Biochemist: Which surface of the target, a VapC family toxin of a type II toxin-antitoxin system from Sphingomonadales, does the binder cover? Here are the sequences.

Target: MKLVDTSVVVKWFVAEAGQAEAELLIGEPLAAPDLLVVEVSNALWKKWRKRELEREHATTAQTMVGSFVELRPSRPFAEQALAIAFELGHPVYDCFYLAMSESLDVPIVTADARLKARCKGTRFERLLEVLR

Starting minibinder: SLEERVERLVKKILMFAYHAVMDYSENGKLDEEELIRKYAKALNFSDSEIEVLKELFKEFKEALKKDLEEFREFIESLKDNIYEEILEFFEEND

Predicted complex (target, then binder):
Amino acid sequence: MKLVDTSVVVKWFVAEAGQAEAELLIGEPLAAPDLLVVEVSNALWKKWRKRELEREHATTAQTMVGSFVELRPSRPFAEQALAIAFELGHPVYDCFYLAMSESLDVPIVTADARLKARCKGTRFERLLEVLR
Amino acid sequence: SLEERVERLVKKILMFAYHAVMDYSENGKLDEEELIRKYAKALNFSDSEIEVLKELFKEFKEALKKDLEEFREFIESLKDNIYEEILEFFEEND
């Protein structure tokens, strides 16, 4: 099982760099904190604003996320996520993924090089796989 | 396990269906061979999985032409509707 974040999931539904690589994950056992839906919804809305995605297609993509990713409650990880955010000096949203990954001992696949770079030299570095 | 193979294939077919609807909305065509060429490699379909996809595409082609609202309802029901068909395919071809 692997975790996926918004940077990967959005690539399934919108033609952009890395889509082919992200789609190879479809069919694997994937999970995420359920805050993923909030983040994906905002990302899809931004694509619509840029005329890269029609409104109805964005709505369809949003409803399909749970068909590919096991969404687990984010709330149980909130205390750990905030502690990690203080430790890393990093925004708490990504720290929910780190908290869940550490708790379950499963890797996170991300396309966000900033997150990987932030975790260099920390116990979280081994948890992150950059999408290729 | 057989169940894991079936669940994997259901997910790949759902994503393929999403792409097919996107293409249909843009150009009004549902060309099976073109869609397979464009999307099946990226979704890591095997040759046997492509055969399952072709059989299901014949059955669901008209449903994919419906307006987007009906397509969302179709997509949400698709995993239940095709799970048993895919399971039977693998049992008969194993």
């Amino acid at each position: 099982m692997k975790l996926v974040d918004t940077s990967v999931v959005v690539k399934w539904f919108v033609a952009e760099a890395g889509q082919a690589e992200a789609e190879l994950l479809i069919g694997e056992p994937l999970a995420a904190p359920d805050l993923l839906v909030v983040e994906v919804s905002n990302a899809l809305w931004k694509k619509w604003r840029k005329r890269e995605l029609e409104r109805e297609h964005a709505t369809t993509a949003q409803t399909m996320v749970g068909s590919f990713v096991e969404l687990r409650p984010s709330r149980p990880f909130a205390e750990q996520a905030l502690a990690i955010a203080f430790e890393l000096g990093h925004p708490v949203y990504d720290c929910f993924y780190l908290a869940m990954s550490e708790s379950l001992d499963v890797p996170i696949v991300t396309a966000d090089a900033r997150l990987k770079a932030r975790c260099k030299g920390t116990r979280f570095e081994r948890l992150l796989e950059v999408l290729r | 396990s057989l169940e894991e193979r079936v669940e994997r294939l259901v997910k790949k077919i759902l994503m393929f269906a999403y792409h097919a609807v996107m293409d249909y909305s843009e150009n009004g065509k549902l060309d099976e061979e073109e869609l397979i060429r464009k999307y099946a490699k990226a979704l890591n379909f095997s040759d046997s999985e492509i055969e399952v996809l072709k059989e299901l595409f014949k059955e669901f082609k008209e449903a994919l032409k419906k307006d987007l609202e009906e397509f969302r309802e179709f997509i949400e029901s698709l995993k239940d509707n095709i799970y048993e068909e895919i399971l039977e395919f693998f049992e008969e071809n194993d």

Structural biologist: A mostly helical patch. The binder's helix 1 runs across the target's W12, F13, I26, F68 and H57, helix 2 meets A20 and E23, and helix 4 lies along E56, T60 and M64. Every structure and effect here is predicted, not measured.

Biochemist: Each step mutates the parent, the best design so far. What is the predicted effect of R37K+R72L on binding?

Structural biologist: None. Position 37, on binder helix 2, has no steady contact either way. On helix 4, R72 forms a salt bridge with the target's E56 and rests against T59 and T60. Leucine keeps only T60, so the bridge seems dispensable here. The parent stays.

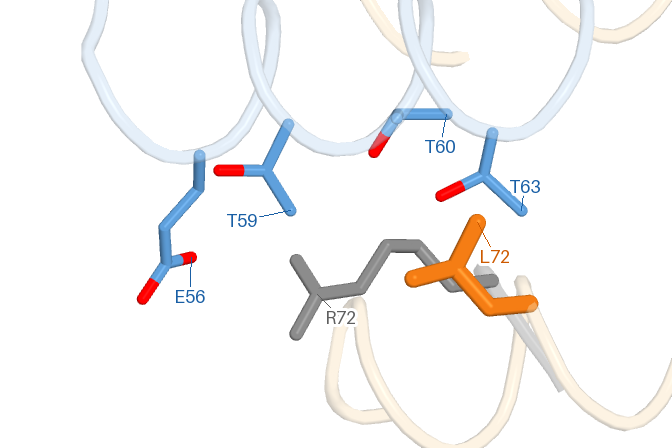
R72L near the target's E56, T59 and T60, with the old side chain gray, the new one orange and target residues blue. Each close-up shows one of several predicted models, with close polar atoms joined by dashes; the discussion ignores those that don't recur across predictions.

Biochemist: What is the expected outcome of Y18L+A42S?

Structural biologist: Probably unchanged binding. Y18, on helix 1, hydrogen-bonds to the target's F13 backbone and contacts F13, T60, A61 and M64. Leucine retains F13 and M64. On helix 2, serine keeps alanine's contact with target A20 and adds a hydrogen bond to E23, so losses and gains may cancel.

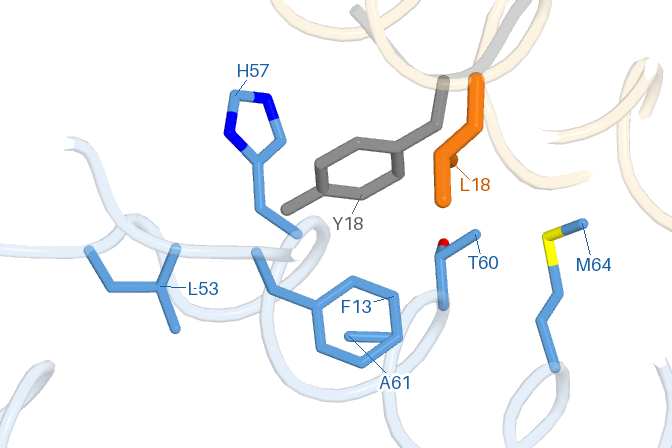
Y18L with the target's F13, T60, A61 and M64.

Biochemist: True or false: K11Y+R72I changes predicted binding very little.

Structural biologist: False; it deteriorates sharply. Tyrosine keeps the contacts of helix 1's K11 with target G27 and F68, and adds S67. Isoleucine loses the salt bridge and only grazes T60 and T63. Its branched shape may fit poorly, but leucine gave up that bridge too, and the contacts don't explain so large a drop.

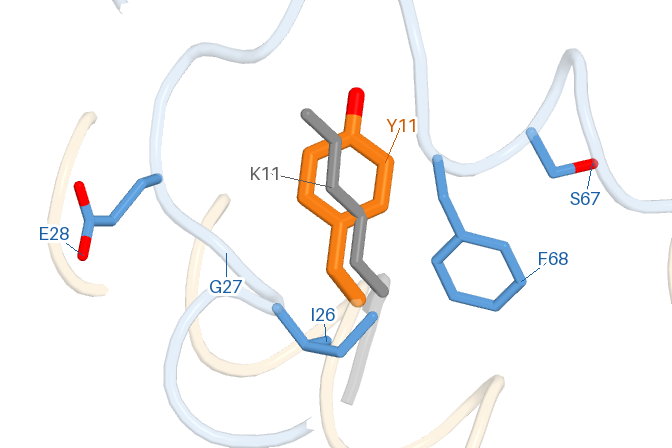
K11Y with the target's G27, S67 and F68.

Biochemist: Could Y18I+L68H cost the binder some grip?

Structural biologist: No, the modelled grip stays about as before. Isoleucine loses the tyrosine's hydrogen bond but lies against the target's F13, M64 and F68, a greasy cluster that plausibly suits it. The binder's L68, on helix 4, touches target E56 and H57, whereas histidine finds no steady partner.

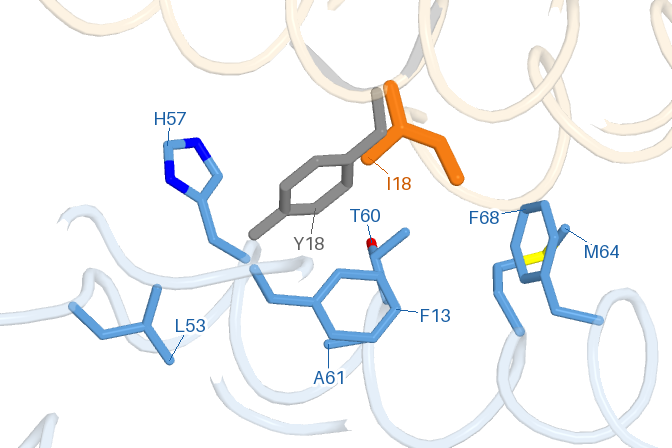
Y18I with the target's F13, M64 and F68.

Biochemist: Would L43V+K79L make the binder better?

Structural biologist: Probably not; it looks worse. L43, on helix 2, sits against the target's E23 and I26, which the shorter valine hardly reaches. On helix 4, K79 only brushes target S67, and leucine makes no steady contact. I suspect the lost reach at 43, though neither mutation is isolated.

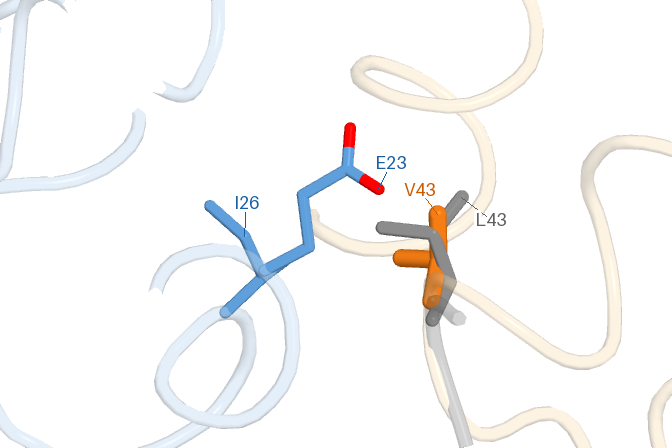
L43V with the target's E23 and I26.

Biochemist: A verdict on the predicted consequence of L14V+R72E?

Structural biologist: Decline. Valine, though smaller, keeps the contact of helix 1's L14 with target F68. Glutamate cannot pair with the target's acidic E56 and merely skims T60, while the binder's L68 loses target H57. Either mutation could be responsible.

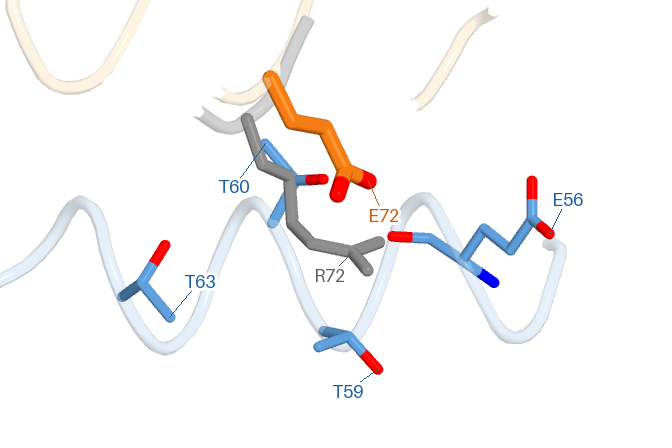
R72E with the target's E56, T59 and T60.

Biochemist: What should we expect from H19N+S25E?

Structural biologist: Probably diminished binding. On helix 1, H19 hydrogen-bonds to the target's E23, and S25 to its H57. Both bonds vanish and the binder docks differently, with asparagine touching M64 and bonding to S67, and glutamate left without a steady partner. The original pair may help set the helix's position.

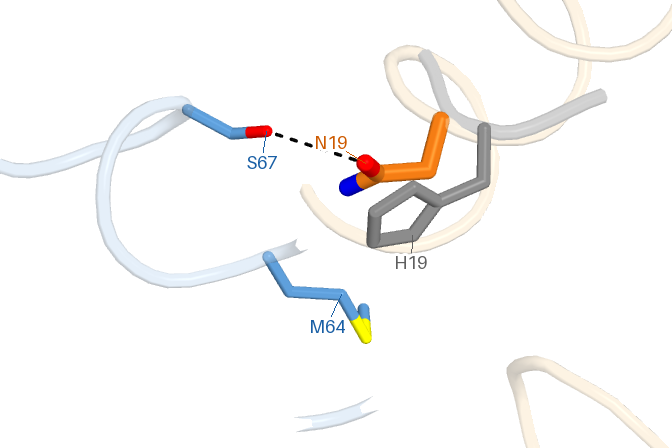
H19N with the target's M64 and S67, the old binder laid onto the new pose.

Biochemist: True or false: L68F+R72E leaves predicted binding much the same.

Structural biologist: True. The phenylalanine loses leucine's contacts with target E56 and H57. This time glutamate settles against T60 and hydrogen-bonds to its backbone. So an acid at 72 can be tolerated, which suggests that charge reversal alone doesn't explain the decline with L14V+R72E.

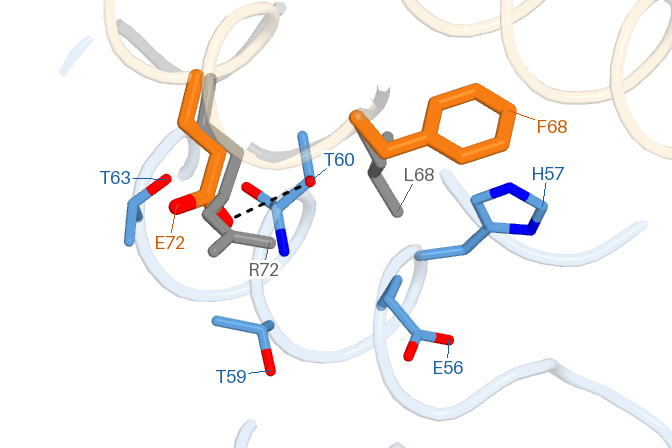
L68F+R72E with the target's E56, H57 and T60.

Biochemist: Could K11E+Y18D loosen the binder's hold?

Structural biologist: Yes, the predicted hold is far weaker, and no reliable docking emerges. In the parent, K11 touches target F68 and Y18 lies against F13 and M64. Carboxylates are costly to bury against such nonpolar side chains, a likely cause, but I have no new contacts to read.

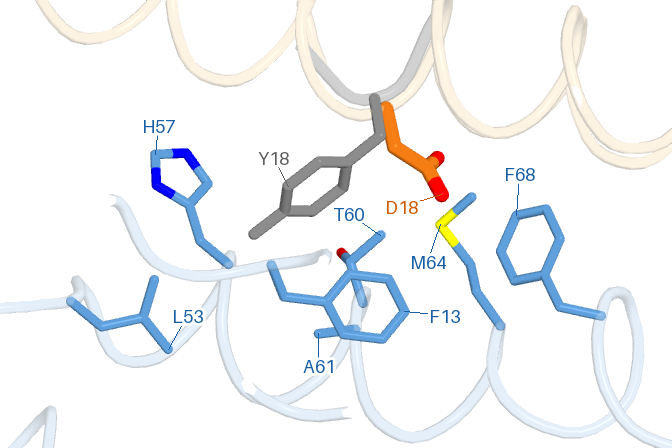
Y18D with the target's F13, M64 and F68, the variant laid onto the parent's pose.

Biochemist: Would K12D+L68N improve the binder?

Structural biologist: Probably not; it looks much worse, with no trustworthy placement on the target. K12, on helix 1, leans on target I26, and L68 on E56 and H57. Aspartate shortens that reach and brings negative charge toward the target's E23 and E28. Both replacements also tend to weaken helices, so several causes are possible.

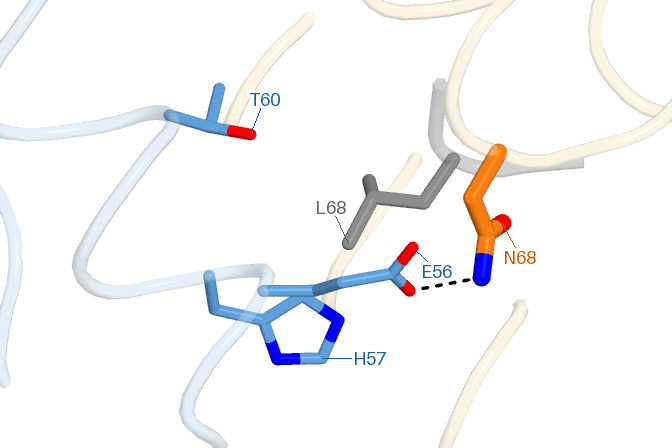
L68N with the target's E56, H57 and T60.

Biochemist: What is predicted for binding with M15I+A42K?

Structural biologist: Decline. M15, on helix 1, nestles among the target's W12, F13, I26 and F68. Isoleucine keeps just the phenylalanines, perhaps lacking methionine's length and flexibility. Lysine at 42 only grazes target Q19 and A20, where alanine sat snugly. The binder's H19 also loses its bond to target E23, and new contacts elsewhere apparently don't compensate.

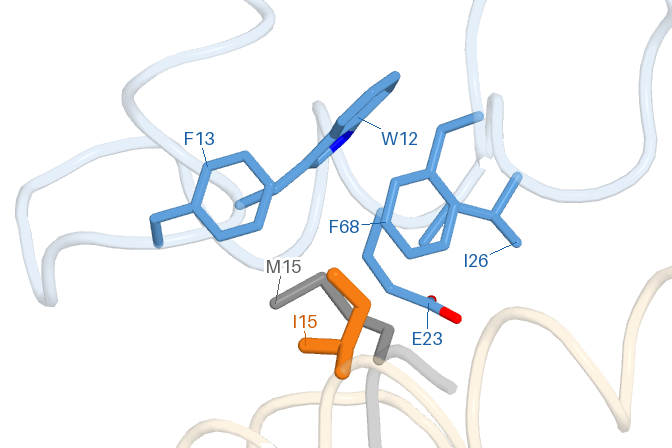
M15I with the target's W12, F13, I26 and F68.

Biochemist: What is the expected outcome of F71L+I75M?

Structural biologist: Probably unchanged binding. Both are on helix 4. F71 scarcely meets the target's T60, whereas leucine contacts E56, H57 and T60. Methionine keeps I75's contact with target M64 and adds T60. But the binder's L68 loses E56 and H57, so the helix may just be redistributing its contacts.

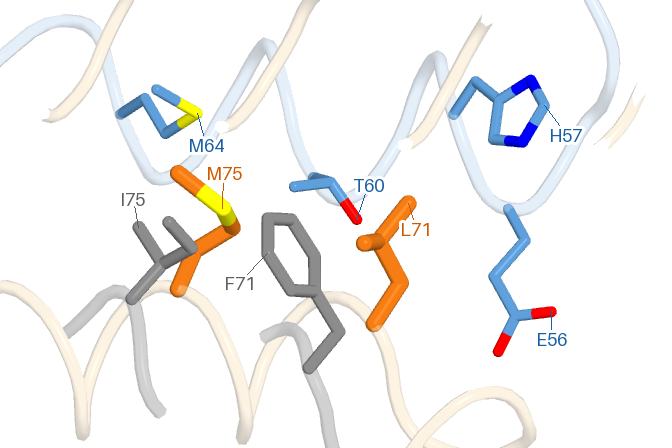
F71L+I75M with the target's E56, H57, T60 and M64.

Biochemist: True or false: L14E+Y18W makes little difference to predicted binding.

Structural biologist: False; it deteriorates. The binder shifts to another pose, where neither new residue holds a steady contact. L14's contact with target F68 is gone, as is Y18's with F13 and M64. Glutamate may be too polar for its site, or tryptophan too bulky.

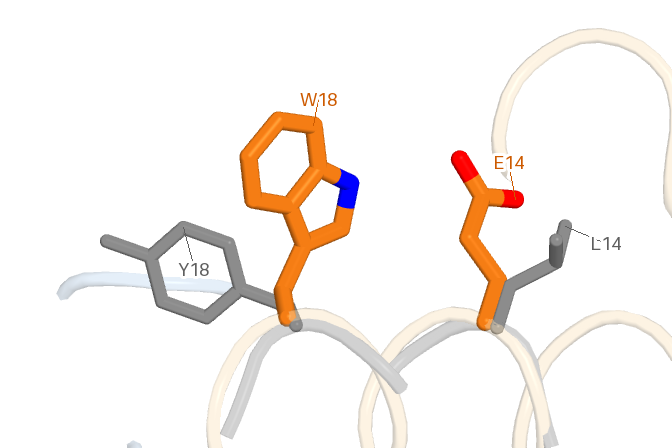
L14E+Y18W, with the old binder laid onto the new pose and no target residue close enough to draw.

Biochemist: Could M22V+L68H cost the binder some grip?

Structural biologist: No, the predicted grip tightens, and this becomes the parent. On helix 1, valine touches target H57 just as M22 did. Histidine at 68 keeps E56 but loses H57. The contacts don't account for the gain. Compact valine may fit better, or histidine may suit the acidic E56, though L68H brought no net benefit alongside Y18I.

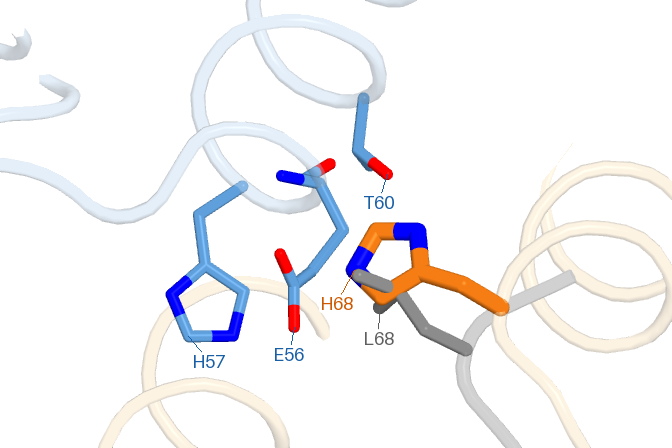
L68H with the target's E56, H57 and T60.

Biochemist: Would Y18R+L43I make this new parent better?

Structural biologist: Probably not; it looks worse, and the binder repositions. Arginine abandons Y18's site by the target's F13, A61 and M64, and just brushes S67. Residue 43 moves from target E23 and I26 to M64 and F68. As with aspartate, a charge at 18 may be unwelcome, though the isoleucine could contribute.

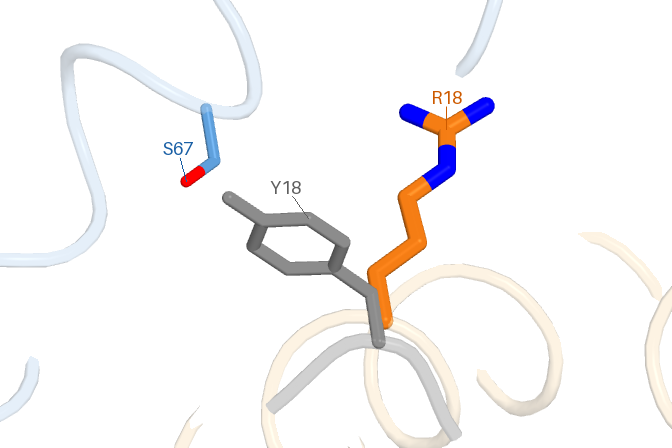
Y18R with the target's S67, the old binder laid onto the new pose.

Biochemist: A verdict on the predicted effect of V21M+D23A?

Structural biologist: Improvement. Both are on helix 1. V21 hardly reaches the target's H57, while the longer methionine lies against H57 and T60, plausibly filling a gap. The binder's residue 23 has no steady contact either way, but alanine may stabilize the helix, so the credit could be shared. This becomes the parent.

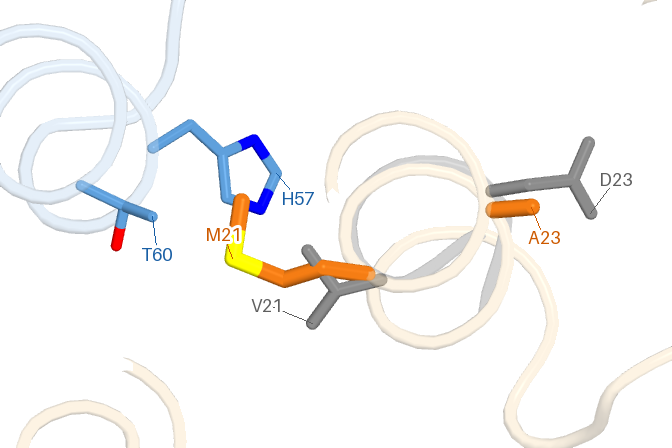
V21M+D23A with the target's H57 and T60.

Biochemist: What is the expected outcome of R8M+I75E?

Structural biologist: Probably diminished binding. On helix 1, methionine keeps R8's contact with target G27. Glutamate trades I75's nonpolar contact with target M64 for a hydrogen bond to S67. The binder's R72 also loses its bonds to E56 and T60, although H68 gains one to T60. I suspect uncovering M64 is a poor trade.

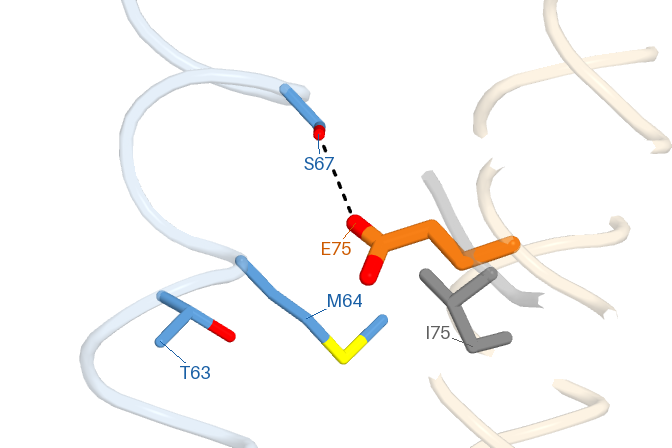
I75E with the target's T63, M64 and S67.

Biochemist: Which design is best overall?

Structural biologist: The one carrying V21M+M22V+D23A+L68H. It is predicted to bind far better than the start, with a confidently modelled interface.

Final binder: SLEERVERLVKKILMFAYHAMVAYSENGKLDEEELIRKYAKALNFSDSEIEVLKELFKEFKEALKKDHEEFREFIESLKDNIYEEILEFFEEND

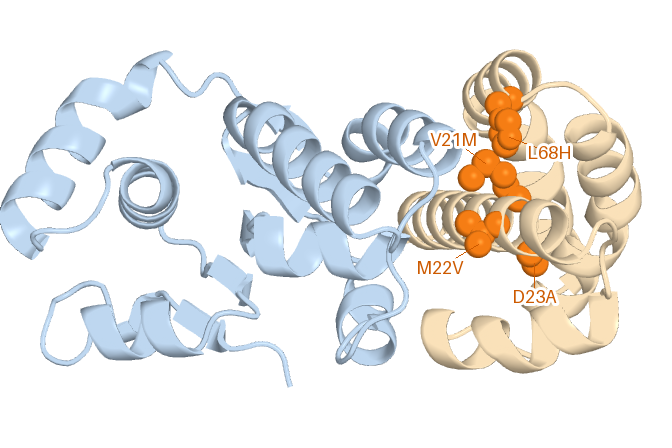
The final complex, with the target pale blue, the binder pale orange and the side chains that differ from the start as orange spheres.

Biochemist: So what does this target want from a binder?

Structural biologist: The predictions favor a nonpolar core on helix 1: leucine at 14 against target F68, methionine at 15 among W12, F13, I26 and F68, and tyrosine at 18 by F13 and M64, where leucine or isoleucine also seems tolerable. Around it, they favor H19 and S25 bonding to target E23 and H57, methionine at 21 and valine at 22 against H57, and alanine at 23.

On helix 2, they favor a small residue at 42 and leucine at 43. On helix 4, they favor a nonpolar residue at 75 covering target M64. The binder's H68 and R72 meet target E56, though both positions accept some alternatives.

Designs fare worse with charges at 14, 18, 42 or 75, acids at 11 or 12, tryptophan at 18, branching near the backbone at 14, 15, 43 or 72, or both hydrogen bonds from 19 and 25 removed. All mutations come in pairs, so each of these lessons is an inference.